# Substitutions in a nanobody against a bacterial four-helix bundle protein

The target was a bacterial four-helix bundle protein: MIFPSDERYALSDQLKRSANAIIANIAESHGRYAYKDKVRVLYIARGEIVETRSHLAVAYGRDYIKQSTFTDLNRRYTMLTQSLNLYIKNLQSK

The starting nanobody, numbered sequentially along its chain, was: QVQLQESGGGLVQAGDSLRLSCTTSGSTSSALNAGWFRQAPGEEREFGASIGLLGETNYADSVKGRFTISRDNAKNTVYLQMNSLKAEDTAVYYCAAIFDSSSPSNPLAFYWGQGTQVTVSS

Predicted starting complex, target first:
């Protein structure tokens, strides 16, 4: 890696924040009683997934991660988004 | 189905260390994210630490510098090393994990463990 380390650390911190916010917000939704409150927090988690995928794409574009790593994580986060969308739809039909 | 089981809790003295383990069964892949949460009596469950697939870690301010989360994907196990324990760390500790595939019984693919008690006496 030839890019200055400060820029690599800044992207790494952004990725850490967004990726870890996914589990924090999903966990918070399980503590919410009202279905509308659950959905609101789950929308936040969905946004953090989008942000995480964006940071991974930048990391791949800057050669910080391999194509295979990016492709695998991107696919797995897409699957999580699909599961999350189905779960939200189910809650909204209540 | 996917189950998470915590172990390693117990009664210790302030200043002691303790290592919690969370083992996953019934999954064909490693968790996208895993974490440890804790719940003191009469309080809501609160975030402690989390770790992602790339090893990216995050900690609550109250445990930063004292607790270390790690994972061993080959063993499907997540660890929480707790050093310099304080009375305020007394709680039931729950592991949690997110996977990328849902099931009829868990469409979100998010799982809690059963919890393990950690008690720190002064």

All structures and binding effects described here were predicted by computation, and none was measured.

## 1. L32D and D100H

The first variant combined L32D in CDR1 with D100H in CDR3 and was expected to reduce affinity. L32 had rested against target R76, Y77 and L80, whereas aspartate made only a salt bridge to R76. H100 hydrogen-bonded to target R76 and touched M79, but gave up the salt bridge of D100. The new polar contacts probably did not repay these losses, and the starting design remained the parent.

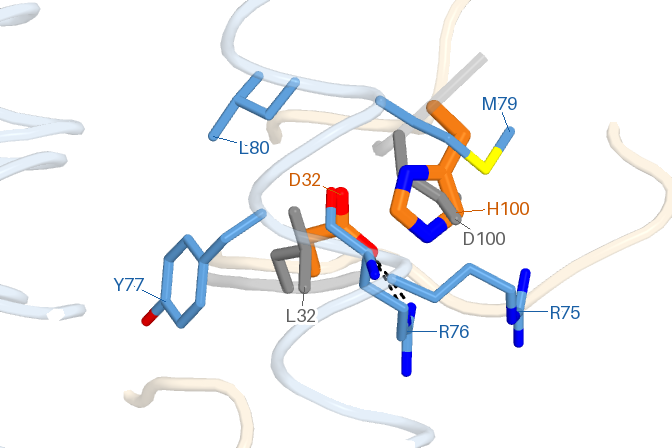
L32D and D100H beside target R75, R76, Y77, M79 and L80, with old side chains in gray, new ones in orange and target residues in blue. Throughout, dashed lines are the polar contacts of just the one model drawn; the text counts only contacts that most of the models share.

## 2. N33P and N58R

Pairing N33P in CDR1 with N58R in CDR2 was predicted to be severely damaging. N33 had hydrogen-bonded to the backbone of target A19 and touched I23, while N58 lay against target N20. The variant could not be placed reliably on the target, so its contacts were unknown. Proline lacks a hydrogen-bond donor and arginine adds bulk and charge, and either could have been responsible.

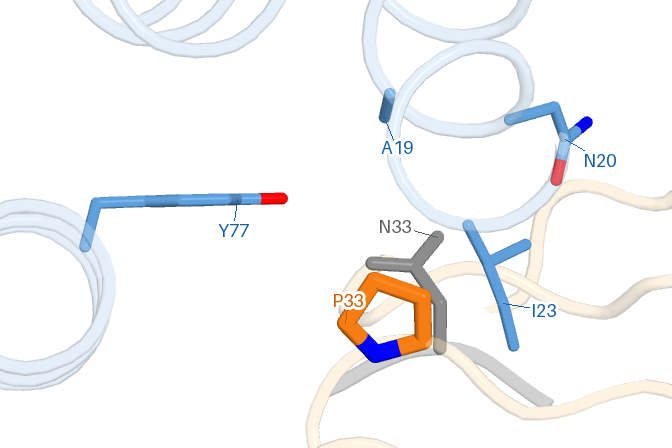
N33P with target A19, N20, I23 and Y77.

## 3. A31S and L54F

A31S in CDR1 and L54F in CDR2 were together expected to reduce affinity. Binder position 31 only grazed target R76 with either side chain. F54 kept the contact with target L73 and reached L15, but binder S50 stopped packing against target N20. The larger ring may have shifted CDR2, although its effect was not isolated.

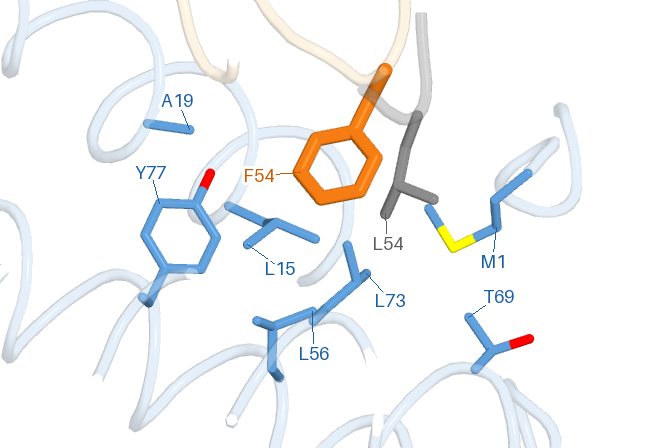
L54F among target L15, A19, L56, T69 and L73.

## 4. S50Y

On its own, S50Y in CDR2 was predicted to be damaging. Serine had hydrogen-bonded to target N20. Tyrosine spread across target A19, N20 and I23 without making that bond, and binder N33 also lost its bond to the target A19 backbone. Covering more of the helix apparently did not compensate for two polar interactions.

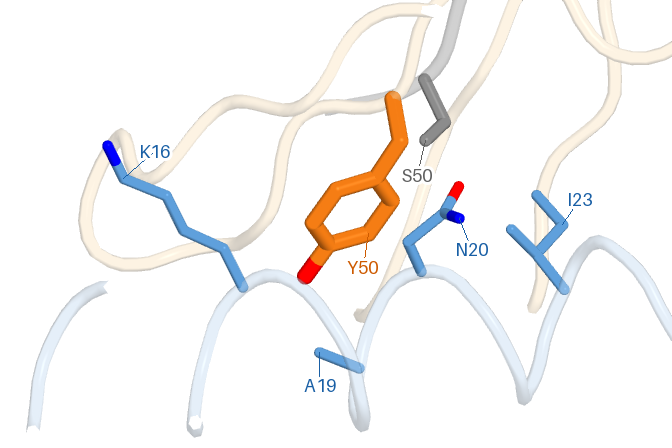
S50Y facing target K16, A19, N20 and I23.

## 5. L54V

The CDR2 substitution L54V was expected to reduce affinity. Leucine had packed against target L73, which valine, one carbon shorter, scarcely reached. Both are hydrophobic, so the result suggested that length mattered here as well as chemistry.

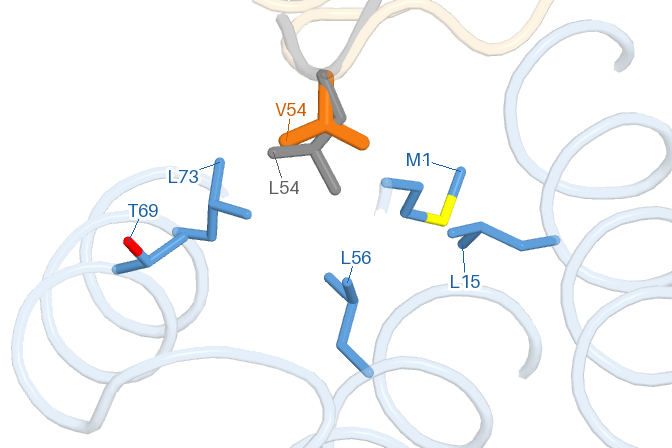
L54V near target L15, L56, T69 and L73.

## 6. L32M

L32M in CDR1 was expected to enhance affinity, and this variant became the parent. Methionine lay against the same target residues as leucine: R76, Y77 and L80. Elsewhere, binder L54 picked up target I2, while binder S50 lost its packing against target N20 but kept the hydrogen bond. The flexible, unbranched chain may have fitted the patch more comfortably, though the contacts alone did not establish why.

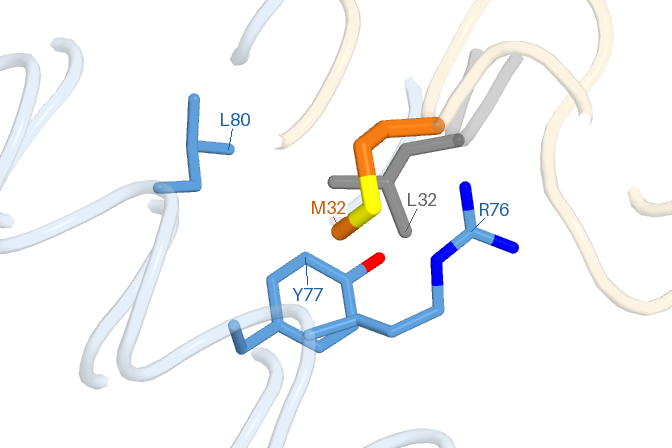
L32M against target R76, Y77 and L80.

## 7. S50Y

Repeated on the parent carrying M32, S50Y was predicted to be strongly damaging. Tyrosine again traded the hydrogen bond to target N20 for packing against A19, N20 and I23, and binder N33 again lost its bond to the target backbone. Binder L54 also moved from target I2 to M1. The recurrence pointed to a local problem with the bulky ring.

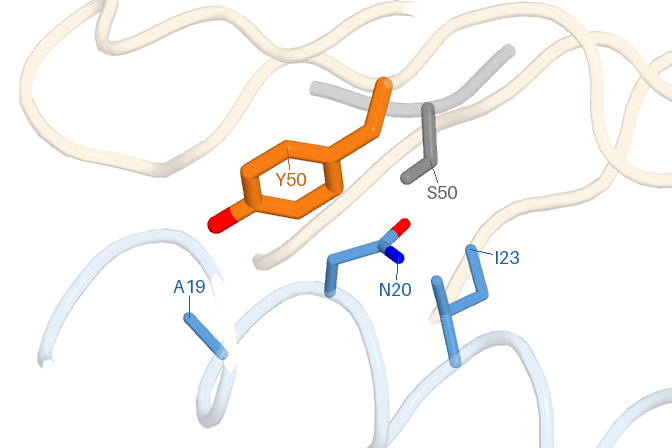
S50Y alongside target A19, N20 and I23.

## 8. A31K

Introducing A31K into CDR1 was expected to reduce affinity sharply. Alanine had merely brushed target R76, and lysine found no stable partner. However, the backbone hydrogen bond from binder S30 to R76 disappeared, as did the contacts of binder L54 and I98 with target I2 and I22, respectively. A long cationic side chain near an arginine may have displaced the loop and its neighbours.

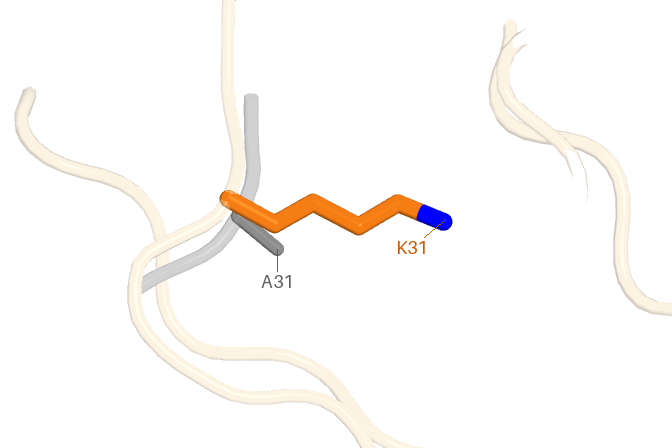
A31K, with no target residue near enough to be shown.

## 9. N33L and L53Q

The combination of N33L in CDR1 and L53Q in CDR2 was predicted to be advantageous, and both joined M32 in the parent. L33 gave up the hydrogen bond to the target backbone and packed against target A19, I22 and I23, a nonpolar patch suited to leucine. Q53 kept the contacts that L53 had made with target L73 and R76, and its amide added hydrogen bonds to target D72 and R76.

Binder D100 also gained a salt bridge to target R75, while binder L54, I98 and L108 lost contact with target I2, I22 and I26, respectively. This variant alone could not divide the credit between its substitutions.

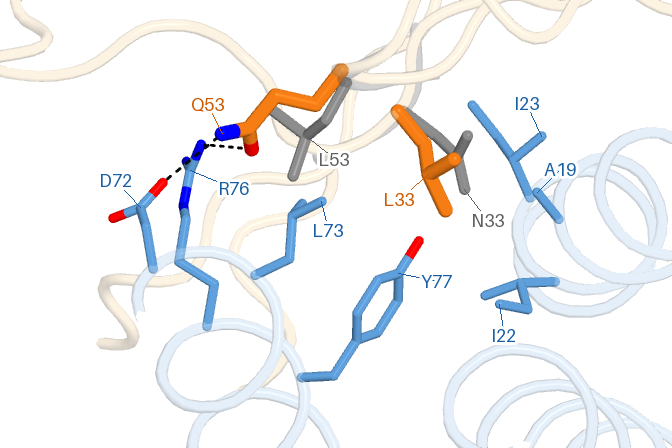
N33L and L53Q with target A19, I22, I23, D72, L73 and R76.

## 10. S29D

S29D in CDR1 was predicted to be tolerated, with essentially no change, and was not carried forward. Serine and aspartate both made only glancing contact with target R76. The carboxylate was presumably too peripheral to profit from the nearby positive charge.

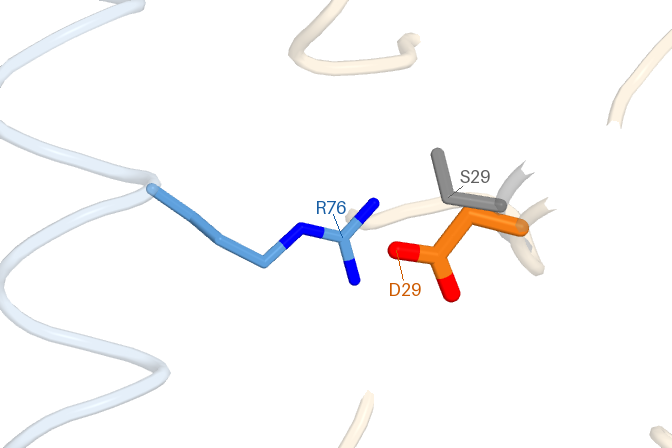
S29D near target R76.

## 11. S50F and A97V

A variant carrying S50F in CDR2 and A97V in CDR3 was expected to reduce affinity. Like tyrosine, F50 covered target A19, N20 and I23 and lacked the hydrogen bond to N20. Binder L33 lost target A19, and binder Q53 lost its bond to target D72. Binder position 97 stayed marginal to target I23, so the ring was the likelier cause, although valine could have contributed.

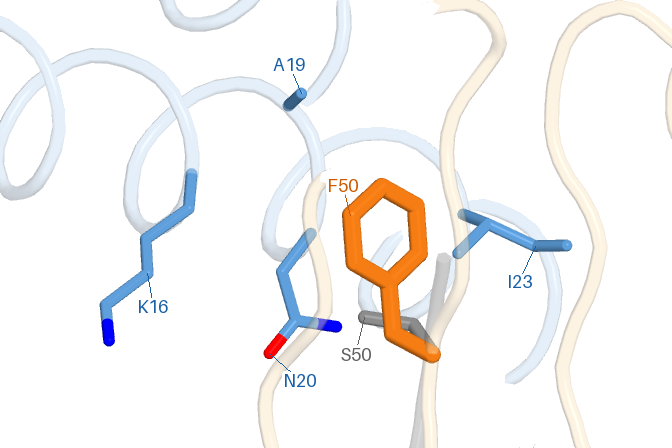
S50F facing target K16, A19, N20 and I23.

## 12. L54R

In CDR2, L54R was predicted to be highly damaging. Leucine had rested against target L73, and no dependable binding arrangement emerged for the arginine variant. The cost of putting a charge against a hydrophobic surface was a plausible explanation, but there were no trustworthy new contacts to support it.

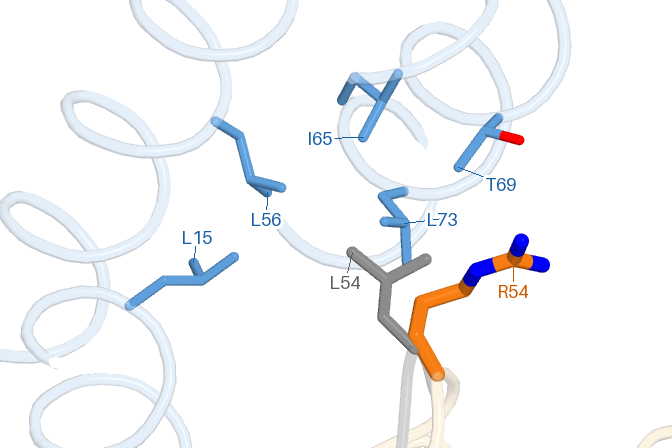
L54R among target L15, L56, I65, T69 and L73.

## 13. S29G and A96G

Together, S29G in CDR1 and A96G in CDR3 were expected to reduce affinity greatly. G29 lost a faint contact with target R76, G96 remained at the fringe of target I23, and binder F110 gained packing against I23. These small changes did not explain so large an effect. Glycine may have loosened the loops or weakened the nanobody's own packing.

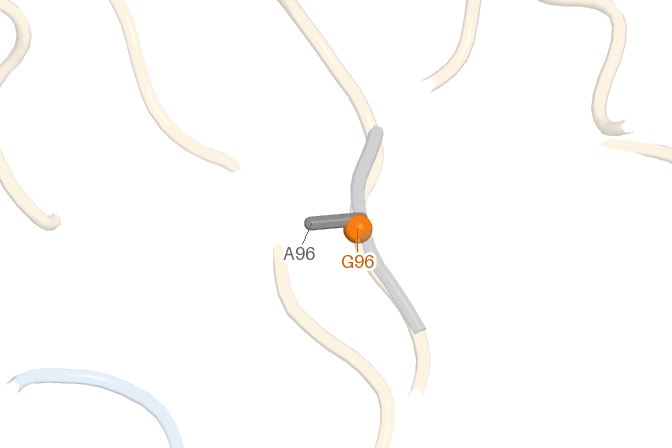
A96G, with no target residue within drawing distance.

## 14. G55S

G55S in CDR2 was expected to leave affinity about unchanged, and the parent kept glycine. G55 had only skimmed target I2, and serine made no persistent contact with the target. There seemed to be little at stake in this exchange.

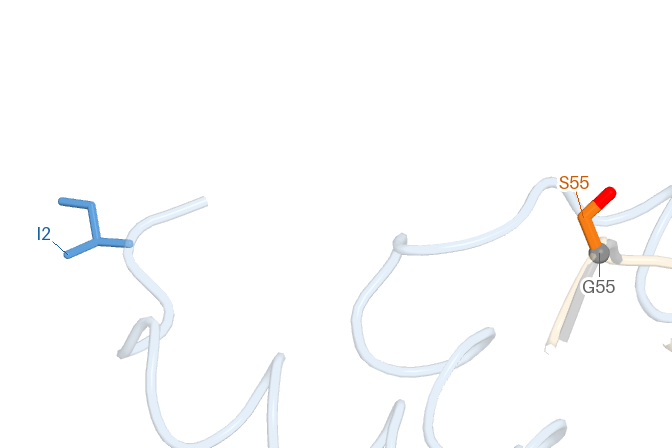
G55S near target I2.

## 15. E56L and D100G

Replacing two acidic residues, through E56L in CDR2 and D100G in CDR3, was predicted to be damaging. Binder position 56 switched from target K16 to L15. G100 lost the salt bridges to target R75 and R76 and most of the packing against R76 and M79. Those missing bridges were a likely cause, but removing the acid beside K16 may also have mattered.

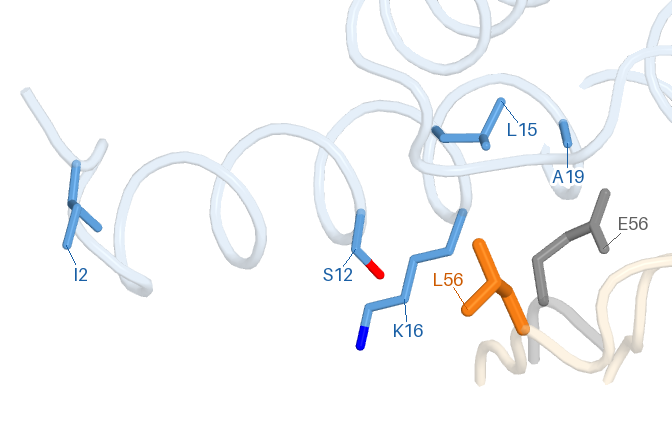
E56L with target I2, S12, L15, K16 and A19.

## 16. P107S and F110I

The CDR3 substitutions P107S and F110I were jointly expected to reduce affinity substantially. Proline had sat against the ring of target Y87, which serine hardly contacted. I110 still met target I26, A27 and H30, though with a smaller, nonaromatic surface than phenylalanine. Poorer packing at either site, or the loss of proline's rigidity, could have accounted for the result.

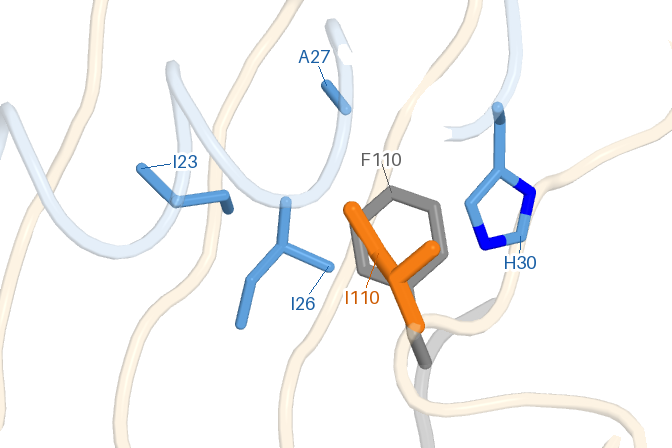
F110I beside target I23, I26, A27 and H30.

## 17. D100Q

The single CDR3 substitution D100Q was predicted to be severely damaging. Glutamine preserved the packing against target R76 and M79 but could not form the salt bridges to R75 and R76. Binder Q53 also lost its bond to target D72, and a new backbone hydrogen bond from binder P107 to target S83 did not compensate. This was the clearest indication that the negative charge itself mattered.

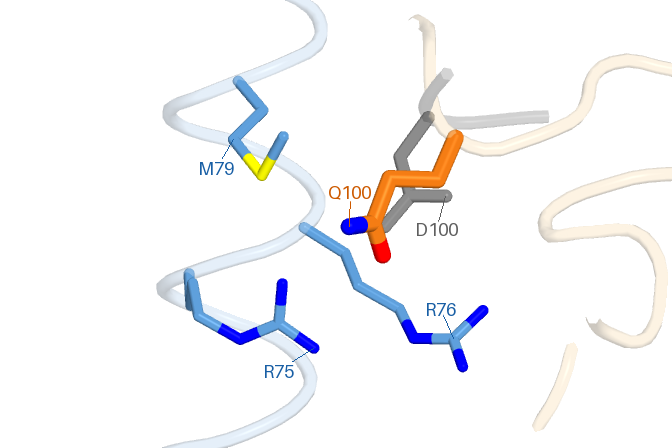
D100Q with target R75, R76 and M79.

## 18. L33N

Restoring the original CDR1 residue with L33N, while keeping Q53, was expected to reduce affinity. Asparagine recovered its bond to the target A19 backbone but packed only against I23. Binder S50 and I98 regained packing against target N20 and I22, respectively, while framework F47 lost target N20 and binder Q53 lost its bond to target D72. The reversion isolated a predicted benefit of leucine in this parent, probably from its fit to the nonpolar patch.

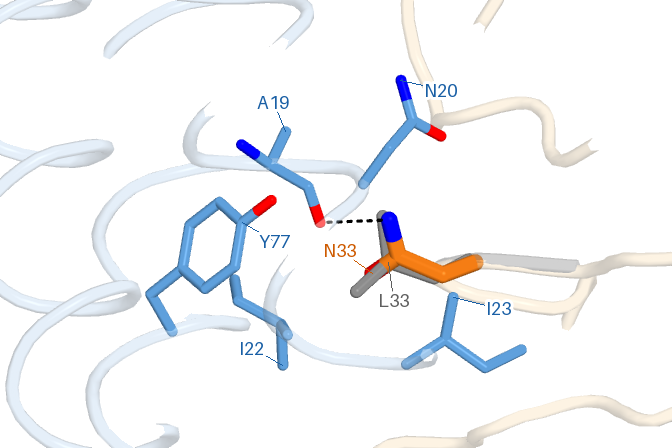
L33N against target A19, N20, I22, I23 and Y77.

## 19. E56D

E56D in CDR2 was predicted to be strongly damaging. Aspartate kept both the charge and the contact with target K16. Binder S50 gained packing against target N20, and binder Q53 lost its hydrogen bond to target D72. The shorter side chain may have pulled CDR2 out of position, but the contacts did not fully explain the size of the effect.

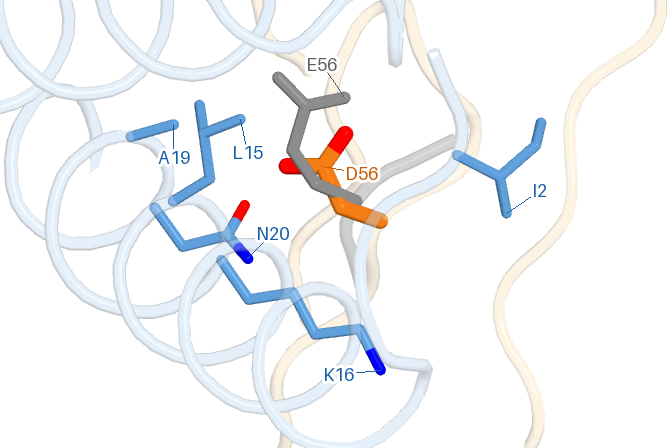
E56D near target I2, L15, K16, A19 and N20.

## The final design and what the predictions favored

The best design was variant 9, which carried L32M, N33L and L53Q. Its interface was modelled with confidence, and together the substitutions were expected to enhance affinity greatly over the start.

Its sequence was: QVQLQESGGGLVQAGDSLRLSCTTSGSTSSAMLAGWFRQAPGEEREFGASIGQLGETNYADSVKGRFTISRDNAKNTVYLQMNSLKAEDTAVYYCAAIFDSSSPSNPLAFYWGQGTQVTVSS

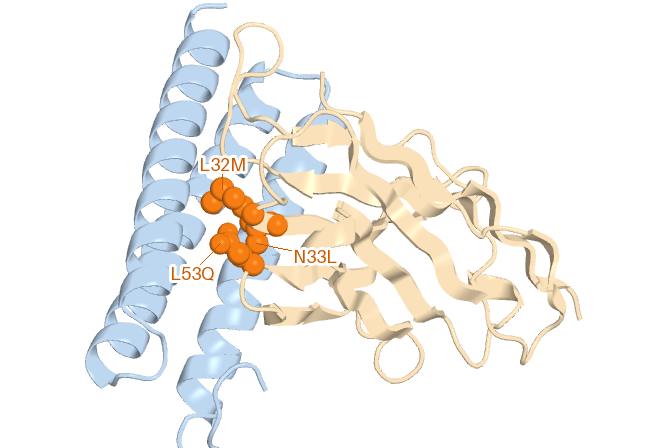
The final complex, with the target in pale blue, the nanobody in pale orange and the side chains changed by L32M, N33L and L53Q as orange spheres.

The predictions favored well-fitted hydrophobic side chains along the target's helices. These were methionine at binder position 32 against target R76, Y77 and L80, leucine at 33 against target A19, I22 and I23, and leucine at 54 against target L73. In CDR3, P107 met target Y87 and F110 met target I26, A27 and H30, though the two were tested only as a pair. Binder I98 and L108 and framework F37, F47 and W112 extended the packing but were never varied.

At the polar sites, the predictions favored aspartate at binder position 100 opposite target R75 and R76, a small hydrogen-bonding serine at 50 opposite target N20, and the full length of glutamate at 56 beside target K16. Binder Q53 linked target D72 and R76, and its bond to D72 vanished in several poorer variants, although L53Q was never tested alone.

The changes to avoid, on these predictions, were aromatic rings at binder position 50, valine or arginine at 54, lysine at 31, aspartate at 56 and loss of the charge at 100. Aspartate at 32, proline at 33, phenylalanine at 54 and the glycines at 29 and 96 were also suspect, but appeared only in double substitutions.